# Nanobody design against a Roadblock/LAMTOR2 domain-containing protein

This site on a Roadblock/LAMTOR2 domain-containing protein posed a problem of mixed chemistry. Aliphatic and aromatic side chains, including a C-terminal phenylalanine, lay alongside several acidic residues, so a binder had to cover nonpolar surface without burying unpaired charges. All structures and outcomes described here were computed, and none was checked by experiment.

Target sequence: MDEVLKEILRLEHSKGALVVGRDGLVISSVGMVDLDIDTVGALASSTLGTTEVLGEEAKLGKLDQIILQYKDGIALVQIISDEWILFLMGDRSMNIGMARYVIRKVAPKIVESLTKSF

Starting nanobody: QVQLQESGGGLVQAGGSLRLSCTYSGQTSLIFYLGWFRQAPGKERETVATIFVSTGRTQYADAVKGRFTISRDNAKDTVYLEMNSLKPEDTAVYYCASRYRTSEYTPASNWGQGTQVTVSS

In silico complex, binder last:
Amino acid sequence: MDEVLKEILRLEHSKGALVVGRDGLVISSVGMVDLDIDTVGALASSTLGTTEVLGEEAKLGKLDQIILQYKDGIALVQIISDEWILFLMGDRSMNIGMARYVIRKVAPKIVESLTKSF
Amino acid sequence: QVQLQESGGGLVQAGGSLRLSCTYSGQTSLIFYLGWFRQAPGKERETVATIFVSTGRTQYADAVKGRFTISRDNAKDTVYLEMNSLKPEDTAVYYCASRYRTSEYTPASNWGQGTQVTVSS
């Protein structure tokens, strides 16, 4: 798990990543220096739930990912399975396209790591 | 830390039924999966059934679908494996295991000691 999540942080300008359950439980964290990990994870989960309802009400279909652009950074919230969410953050220079590519490559590895023999 | 203890193993005739129990204790609020696994002599340990704690969603190995049922009693901190239509091929040591989150935000696992199930033909 940690090695797979650390692979994401090799992405230039990334700062931190979380694996969090749909219920808001953070189960893995890398690079989240000086942050309230549990609060960020719970907010990512809550944001996903609300955003899913928005897409349904606007008739846009199933949510795939959330991209948040802030003054000083970028965050992505990605559904990686029925149970699990990936949160990735970085500075304003983080390449969103490369981030999405890296997430697509590692997401199956993350899910397998959580469910493959205990 | 999470501790697990299995019970309910034994000898049963083919076609019979058996229910395994696993009591877990410790930091149980950090558990996200519970499961039953088995290991027959000379074989690798294999997944039998798992349950995602927050939703109750279950998954089963193909070899046991329709015959085995995993369930959880939150009030008793206990997970069960109901085994029906048992076959000699189900003979193994059955383990209960948890997947939980450590205080360092890493997933970890803990295992019970196992309980022997023997199915005679």
């Amino acid at each position: 798990m940690d090695e797979v999540l650390k692979e994401i942080l090799r992405l230039e300008h990334s700062k931190g990543a979380l694996v969090v359950g749909r219920d808001g439980l953070v189960i893995s964290s890398v690079g989240m220096v000086d942050l309230d990990i549990d609060t960020v994870g719970a907010l990512a989960s809550s944001t996903l739930g609300t955003t899913e309802v928005l897409g349904e009400e606007a008739k846009l279909g199933k949510l795939d990912q959330i991209i948040l652009q802030y003054k000083d950074g970028i965050a992505l919230v990605q559904i990686i399975s029925d149970e699990w969410i990936l949160f990735l953050m970085g500075d304003r220079s983080m390449n969103i396209g490369m981030a999405r590519y890296v997430i697509r490559k590692v997401a199956p590895k993350i899910v397998e790591s959580l469910t493959k023999s205990f | 830390q999470v501790q697990l203890q299995e019970s309910g193993g034994g000898l049963v005739q083919a076609g019979g039924s058996l229910r395994l129990s696993c009591t877990y204790s410790g930091q149980t609020s950090l558990i996200f999966y519970l499961g039953w696994f088995r290991q027959a002599p000379g074989k690798e340990r294999e997944t039998v059934a798992t349950i995602f704690v927050s939703t109750g969603r279950t998954q089963y190995a193909d070899a046991v679908k329709g015959r085995f049922t995993i369930s959880r009693d939150n009030a008793k901190d206990t997970v069960y494996l109901e085994m029906n239509s048992l076959k000699p091929e189900d003979t193994a040591v059955y383990y209960c295991a948890s997947r939980y989150r450590t205080s360092e935000y890493t997933p970890a696992s803990n295992w019970g000691q196992g309980t022997q199930v023997t199915v005679s033909s």

Residues are numbered sequentially along each chain, not by an antibody scheme. Each design was made by mutating the template, meaning the best nanobody up to that point.

Design 1. Y105->N replaced a CDR3 tyrosine that lay against target V26, S28, S29, I37 and D38, hydrogen bonding to D38 and, backbone to backbone, to S29. Predicted binding was reduced, and the template was kept. No reliable pose emerged, probably because asparagine was too small to cover the same surface.

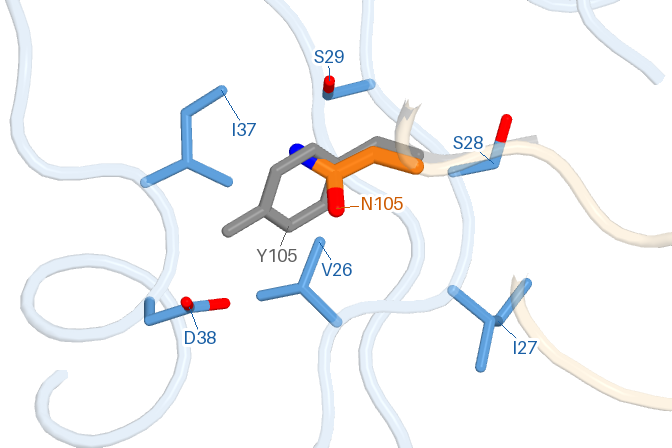
Y105->N near target V26, S29, I37 and D38, with the old side chain in gray, the new one in orange and target residues in blue. Here and below, any dashes link polar atoms that lie close in one sampled model; the text goes by what most predictions agree on, which may be fewer bonds.

Design 2. S29->N changed a CDR1 serine that had no consistent contact with the target. The predicted effect was positive, and this design became the template. The asparagine only grazed target L25, a contact too light to explain the gain.

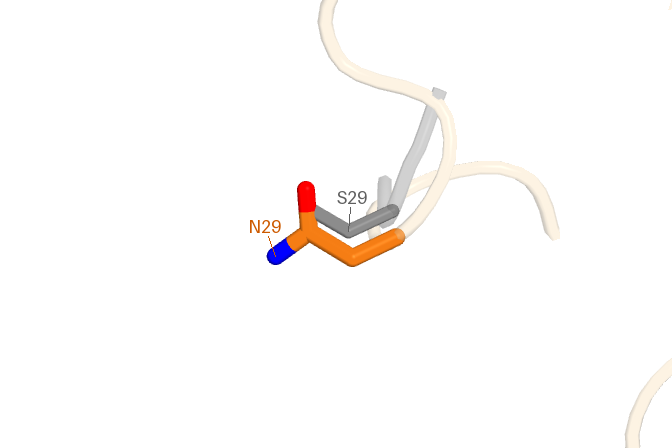
S29->N, with no target residue close enough to be drawn.

Design 3. Y33->R replaced a CDR1 tyrosine that, in the template, rested on target T115 and F118. Predicted binding improved, and the mutation was carried forward. Arginine kept both contacts and added hydrogen bonds to the backbone of target L114 and T115, at the end of a helix, where free carbonyls tend to suit a positive donor. This apparently outweighed the loss of binder R57's salt bridge to target D82, binder R99's bond to the L114 backbone and binder S109's packing against F118.

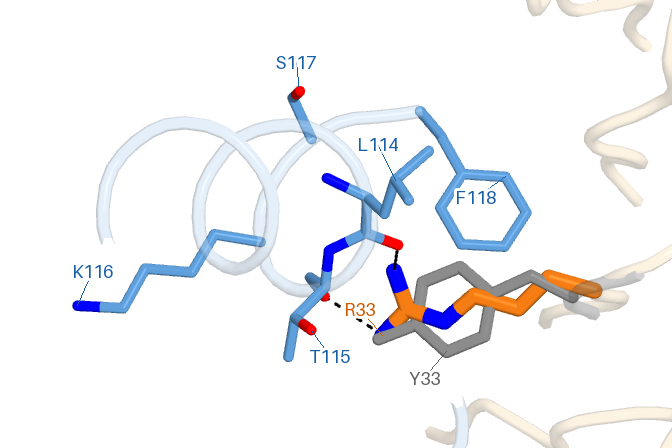
Y33->R beside target L114, T115 and F118.

Design 4. I31->V/S98->Y altered a CDR1 isoleucine that brushed target L25 and a CDR3 serine that brushed target F118. Predicted binding was greatly reduced, and neither mutation was kept. The nanobody could not be placed with confidence. Tyrosine may have been too bulky at position 98, but the two effects were not separated.

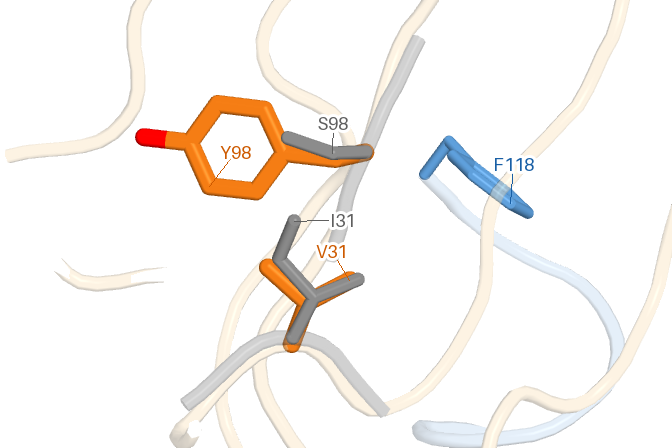
I31->V/S98->Y overlaid on the template's pose, with target F118.

Design 5. P107->T/S109->F changed two CDR3 residues, a proline lying against target M1 and I27 and a serine at the edge of target F118. The predicted effect was positive, and both mutations entered the template. F109 packed against F118, while T107 only skimmed target I27 and L114. Binder R99 regained its bond to the L114 backbone, although binder R101 and W111 lost their packing with target V26 and F118, respectively. The new aromatic pairing was a plausible cause, but neither mutation was tested alone.

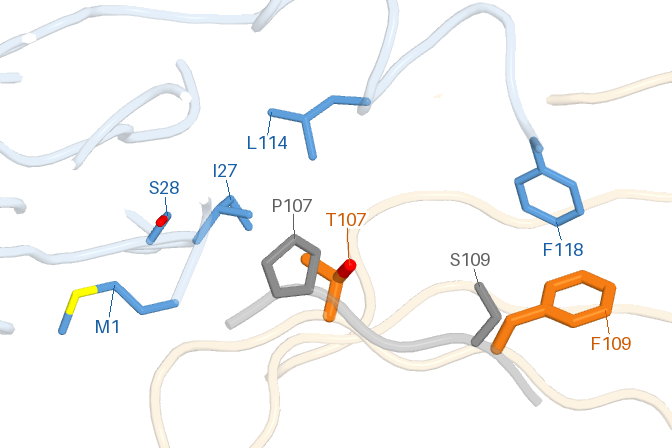
P107->T/S109->F among target M1, I27, L114 and F118.

Design 6. R33->Q/S54->N replaced the CDR1 arginine that bonded to the target T115 backbone and lay on T115 and F118, along with a CDR2 serine touching target D23. Predicted binding was reduced, so the template stood. Q33 retained only F118, while N54 touched D23 and E83 and bonded to the E83 backbone. The binder's framework residues R45 and T47 gained bonds to the F118 backbone, and T47 met target S117, but binder R99 lost its bond to target S113. The new contacts seemingly did not repay the lost bonds at the helix end.

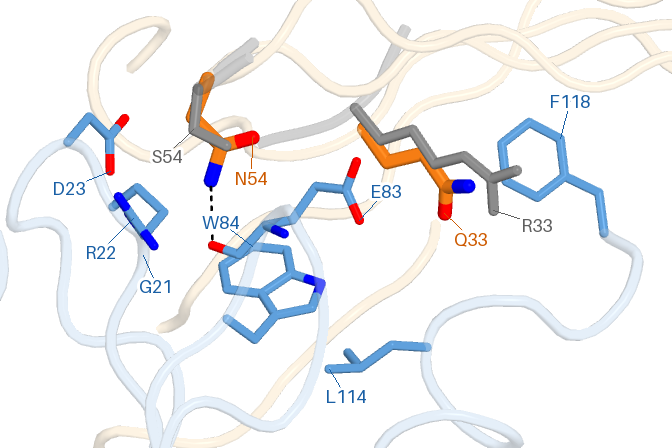
R33->Q/S54->N with target D23, E83, L114 and F118.

Design 7. Y105->N was applied again, now to a template whose tyrosine covered target V26, S29, I37 and D38 and hydrogen bonded to D38. The predicted effect was strongly negative, and the mutation was dropped. Again there was no dependable pose, suggesting that the gains elsewhere had not made the tyrosine dispensable.

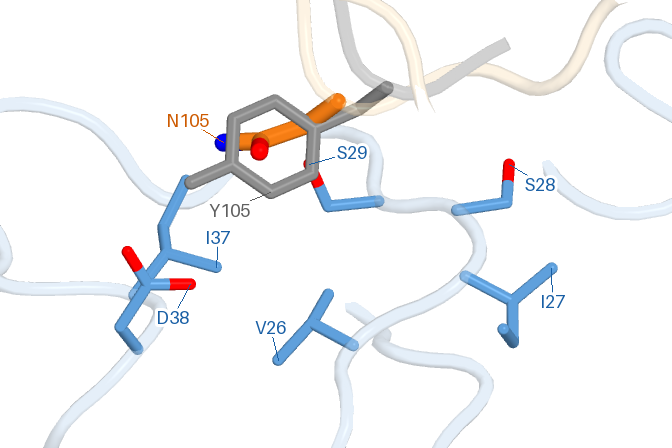
Y105->N beside target V26, S29, I37 and D38.

Design 8. R57->Y exchanged a CDR2 arginine, salt-bridged to target E83, for a neutral aromatic residue. Predicted binding was sharply reduced, and the arginine stayed. The complex was too uncertain to yield contacts, but tyrosine could not supply the positive charge that this acidic loop probably favored.

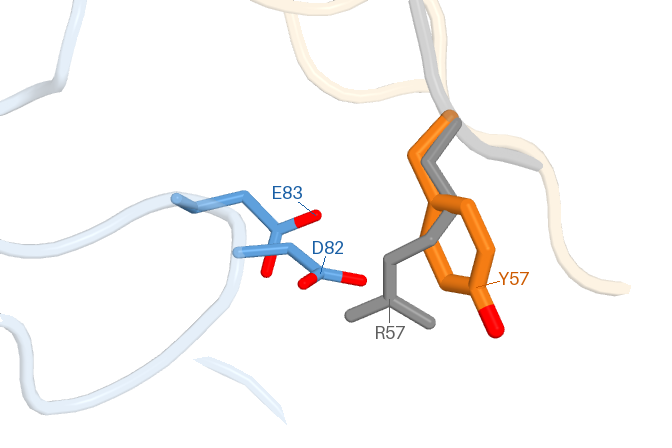
R57->Y overlaid on the template's pose, near target D82 and E83.

Design 9. R101->I replaced a CDR3 arginine that bonded to the backbone of target V26, lay against I27 and formed a salt bridge with D38. A large negative effect was predicted, and the template was retained. No convincing pose was found. Isoleucine might have suited I27, but it could make neither polar interaction, which likely explained the loss.

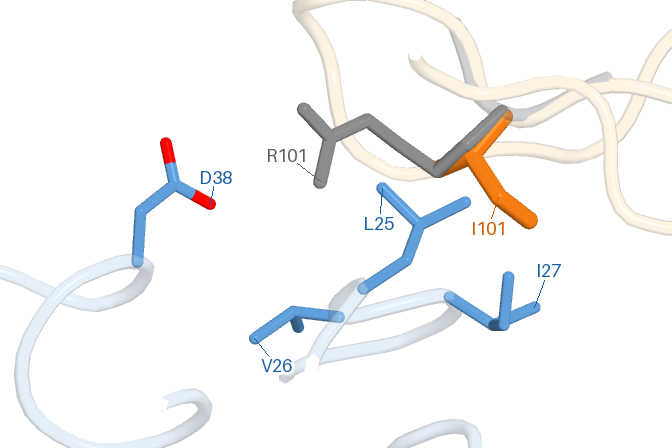
R101->I overlaid on the template's pose, near target V26, I27 and D38.

Design 10. F52->I/F109->S removed two rings, one in CDR2 against target E83 and one in CDR3 against target F118. Predicted binding was much reduced, and both phenylalanines stayed. The binding mode became uncertain. Lost packing at either position, or at both, could have been responsible.

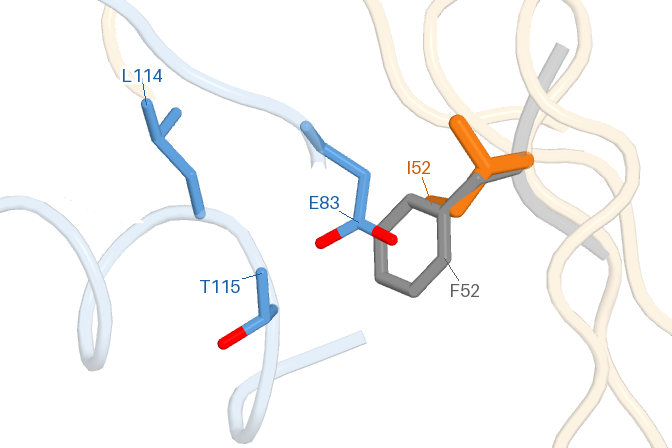
F52->I overlaid on the template's pose, with target E83, L114 and T115.

Design 11. F32->N put a small amide in place of the CDR1 ring that sat on target I27, W84 and L114. The predicted effect was strongly negative, leaving the template as it was. The nanobody adopted a different pose, in which N32 had no lasting target contact. The ring had probably anchored the earlier pose on this hydrophobic patch.

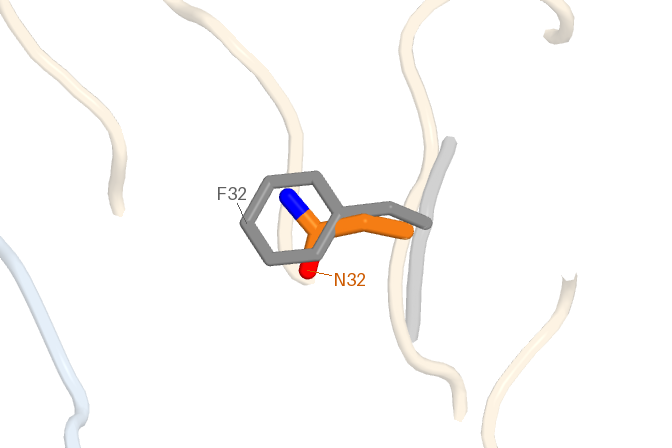
F32->N with the two binders superimposed and no target residue close enough to be drawn.

Design 12. S98->F/R101->D changed the CDR3 serine that grazed target F118 and the arginine that engaged target V26, I27 and D38. Predicted binding was greatly reduced, and the pair was discarded. No trustworthy complex resulted. Aspartate would be expected to repel D38, though the added bulk at position 98 may also have mattered.

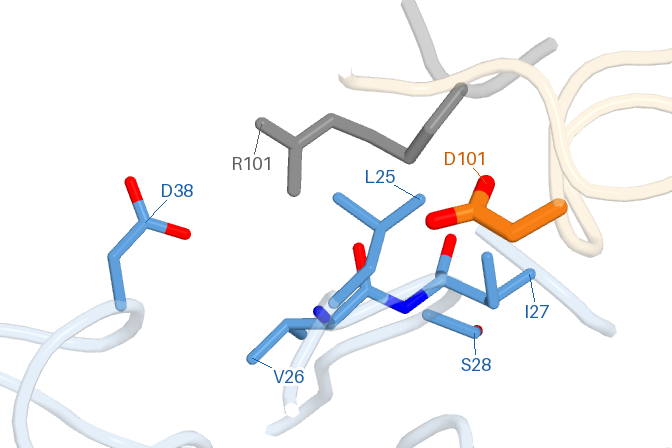
R101->D overlaid on the template's pose, beside target V26, I27 and D38.

Design 13. N29->M/R101->V placed nonpolar residues at a CDR1 position lightly touching target L25 and at the CDR3 position contacting target V26, I27 and D38. The predicted effect was large and negative, so neither was adopted. The pose was unresolved. Losing the arginine could have sufficed, as in design 9, leaving methionine's own effect unknown.

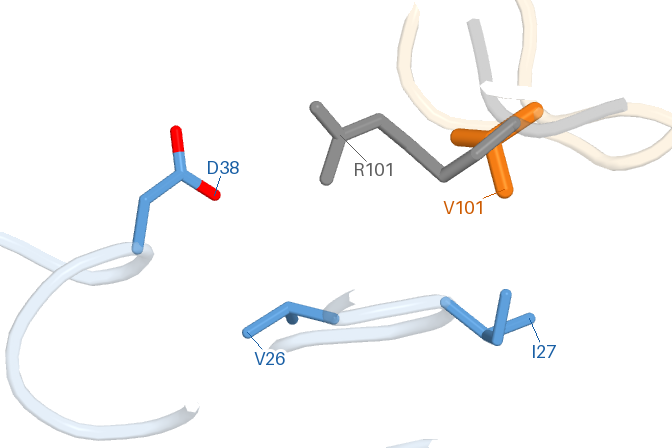
R101->V overlaid on the template's pose, with target V26, I27 and D38.

Design 14. L30->R introduced a charge where a CDR1 leucine made glancing contact with target L25. Predicted binding was severely reduced, and leucine was kept. The nanobody had no reliable placement. So faint a contact did not explain the loss, though arginine may have suited the nonpolar neighbor poorly or disturbed the loop.

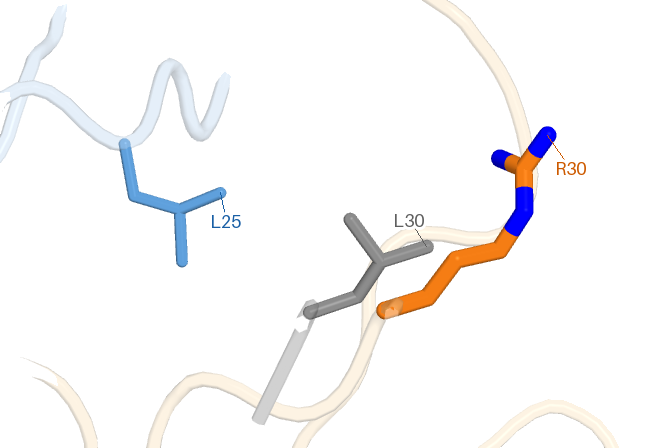
L30->R next to target L25.

Design 15. Y105->F removed only the hydroxyl from the CDR3 tyrosine that covered target V26, S29, I37 and D38 and bonded to D38. The predicted effect was strongly negative, and tyrosine remained. Phenylalanine preserved the packing but lost the D38 hydrogen bond, and a template bond between binder T55 and target E83 also disappeared. The ring alone was evidently insufficient, most likely because the carboxylate it covered needed a donor.

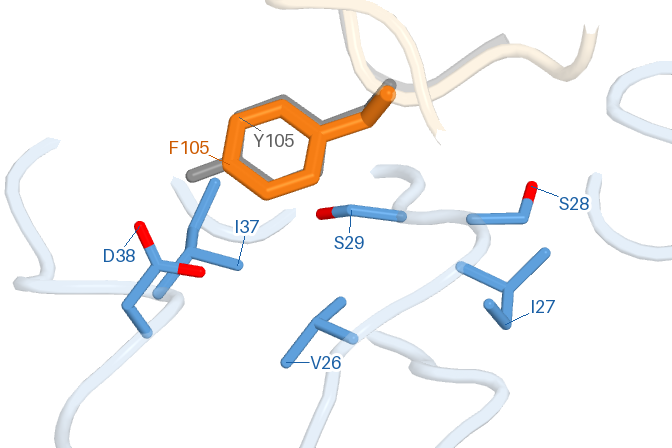
Y105->F among target V26, S29, I37 and D38.

Design 16. Y105->H substituted a smaller, polar ring for the same tyrosine, with its packing and its bond to target D38. Predicted binding was heavily reduced, and the template did not change. No pose was well supported. Histidine can donate a hydrogen bond, but it presumably lacked tyrosine's reach.

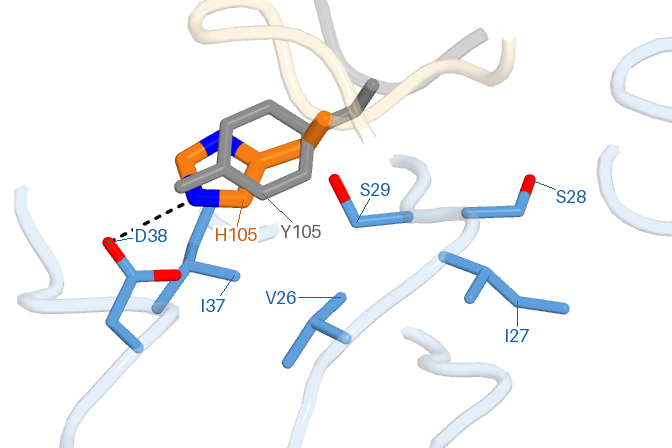
Y105->H near target V26, S29, I37 and D38.

Design 17. T106->Y enlarged a CDR3 threonine that only skimmed target M1 and I27. With a strongly negative predicted effect, the mutation was set aside. The complex could not be modelled confidently, and the old contacts offered little explanation. The large ring may have crowded the loop carrying binder Y105.

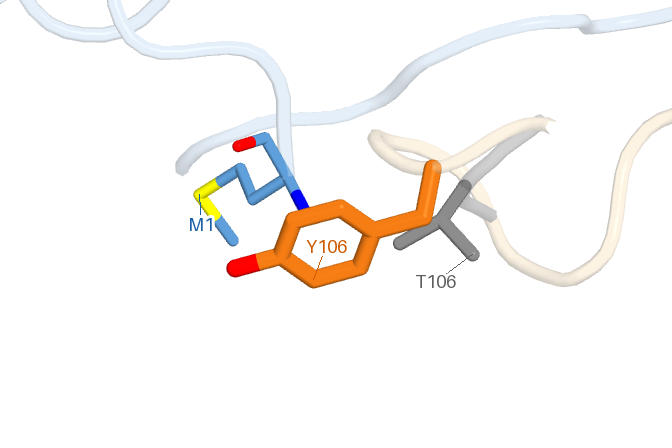
T106->Y overlaid on the template's pose, near target M1.

Design 18. R33->G removed the CDR1 side chain that bonded to the target T115 backbone and rested on T115 and F118. Predicted binding was reduced, and arginine was retained. Glycine kept only a marginal contact with F118, and binder T55 lost its bond to target E83. As with tyrosine and glutamine here, the missing bond to the helix end was a likely weakness.

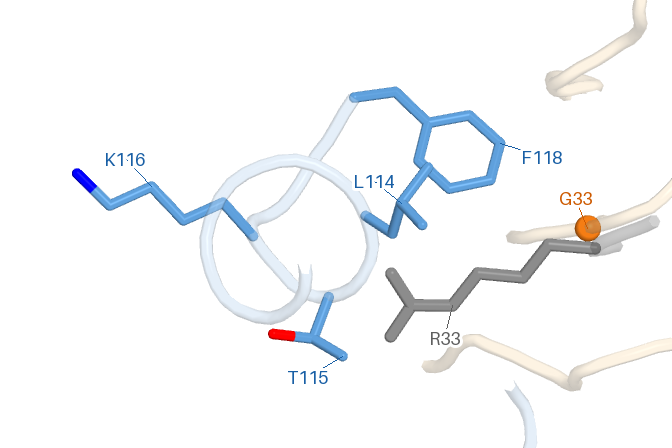
R33->G beside target L114, T115 and F118.

Design 19. T107->N changed a CDR3 threonine in light contact with target I27 and L114. Predicted binding was greatly reduced, so threonine stayed. No credible pose remained, which such slight contacts did not explain. Proline and threonine both restrict the backbone more than asparagine does, so loop shape may have been involved.

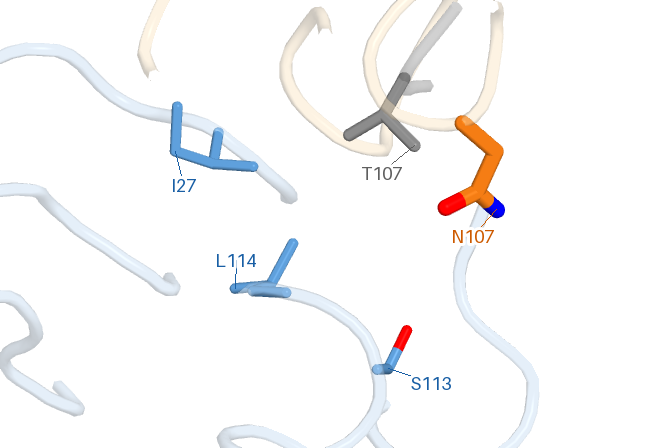
T107->N overlaid on the template's pose, with target I27, S113 and L114.

The best overall was design 5, which carried S29->N/Y33->R/P107->T/S109->F. Its predicted binding was greatly improved over the start, and its interface was modelled with confidence.

Final sequence: QVQLQESGGGLVQAGGSLRLSCTYSGQTNLIFRLGWFRQAPGKERETVATIFVSTGRTQYADAVKGRFTISRDNAKDTVYLEMNSLKPEDTAVYYCASRYRTSEYTTAFNWGQGTQVTVSS

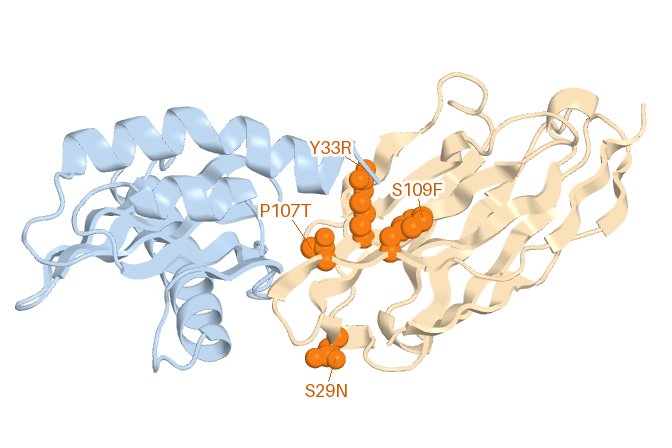
The final complex, with the target in pale blue, the binder in pale orange and side chains that differ from the start as orange spheres.

The predictions favored aromatic residues on the target's nonpolar surface. Binder F32 covered target I27, W84 and L114, while binder F109 joined R33, F37, T50, A97 and R99 around target F118. The evidence for F109, and for binder F52 against target E83, came only from paired mutations.

For the target's polar groups, the predictions favored long side chains that donate hydrogen bonds. Target D38 was best served by arginine at binder position 101 and tyrosine, hydroxyl included, at 105. Target E83 paired with arginine at 57, and the backbone of target S113 to T115 took bonds from arginines at 33 and 99, although position 99 was never varied.

By the same predictions, the changes to avoid were removing the charge at binder positions 33, 57 or 101, putting a small polar residue at 32, and trimming the tyrosine at 105. Light contact did not make a position safe to change: asparagine helped at 29, but arginine at 30, tyrosine at 106 and asparagine at 107 were each strongly disfavored, as were both paired designs with an aromatic residue at 98.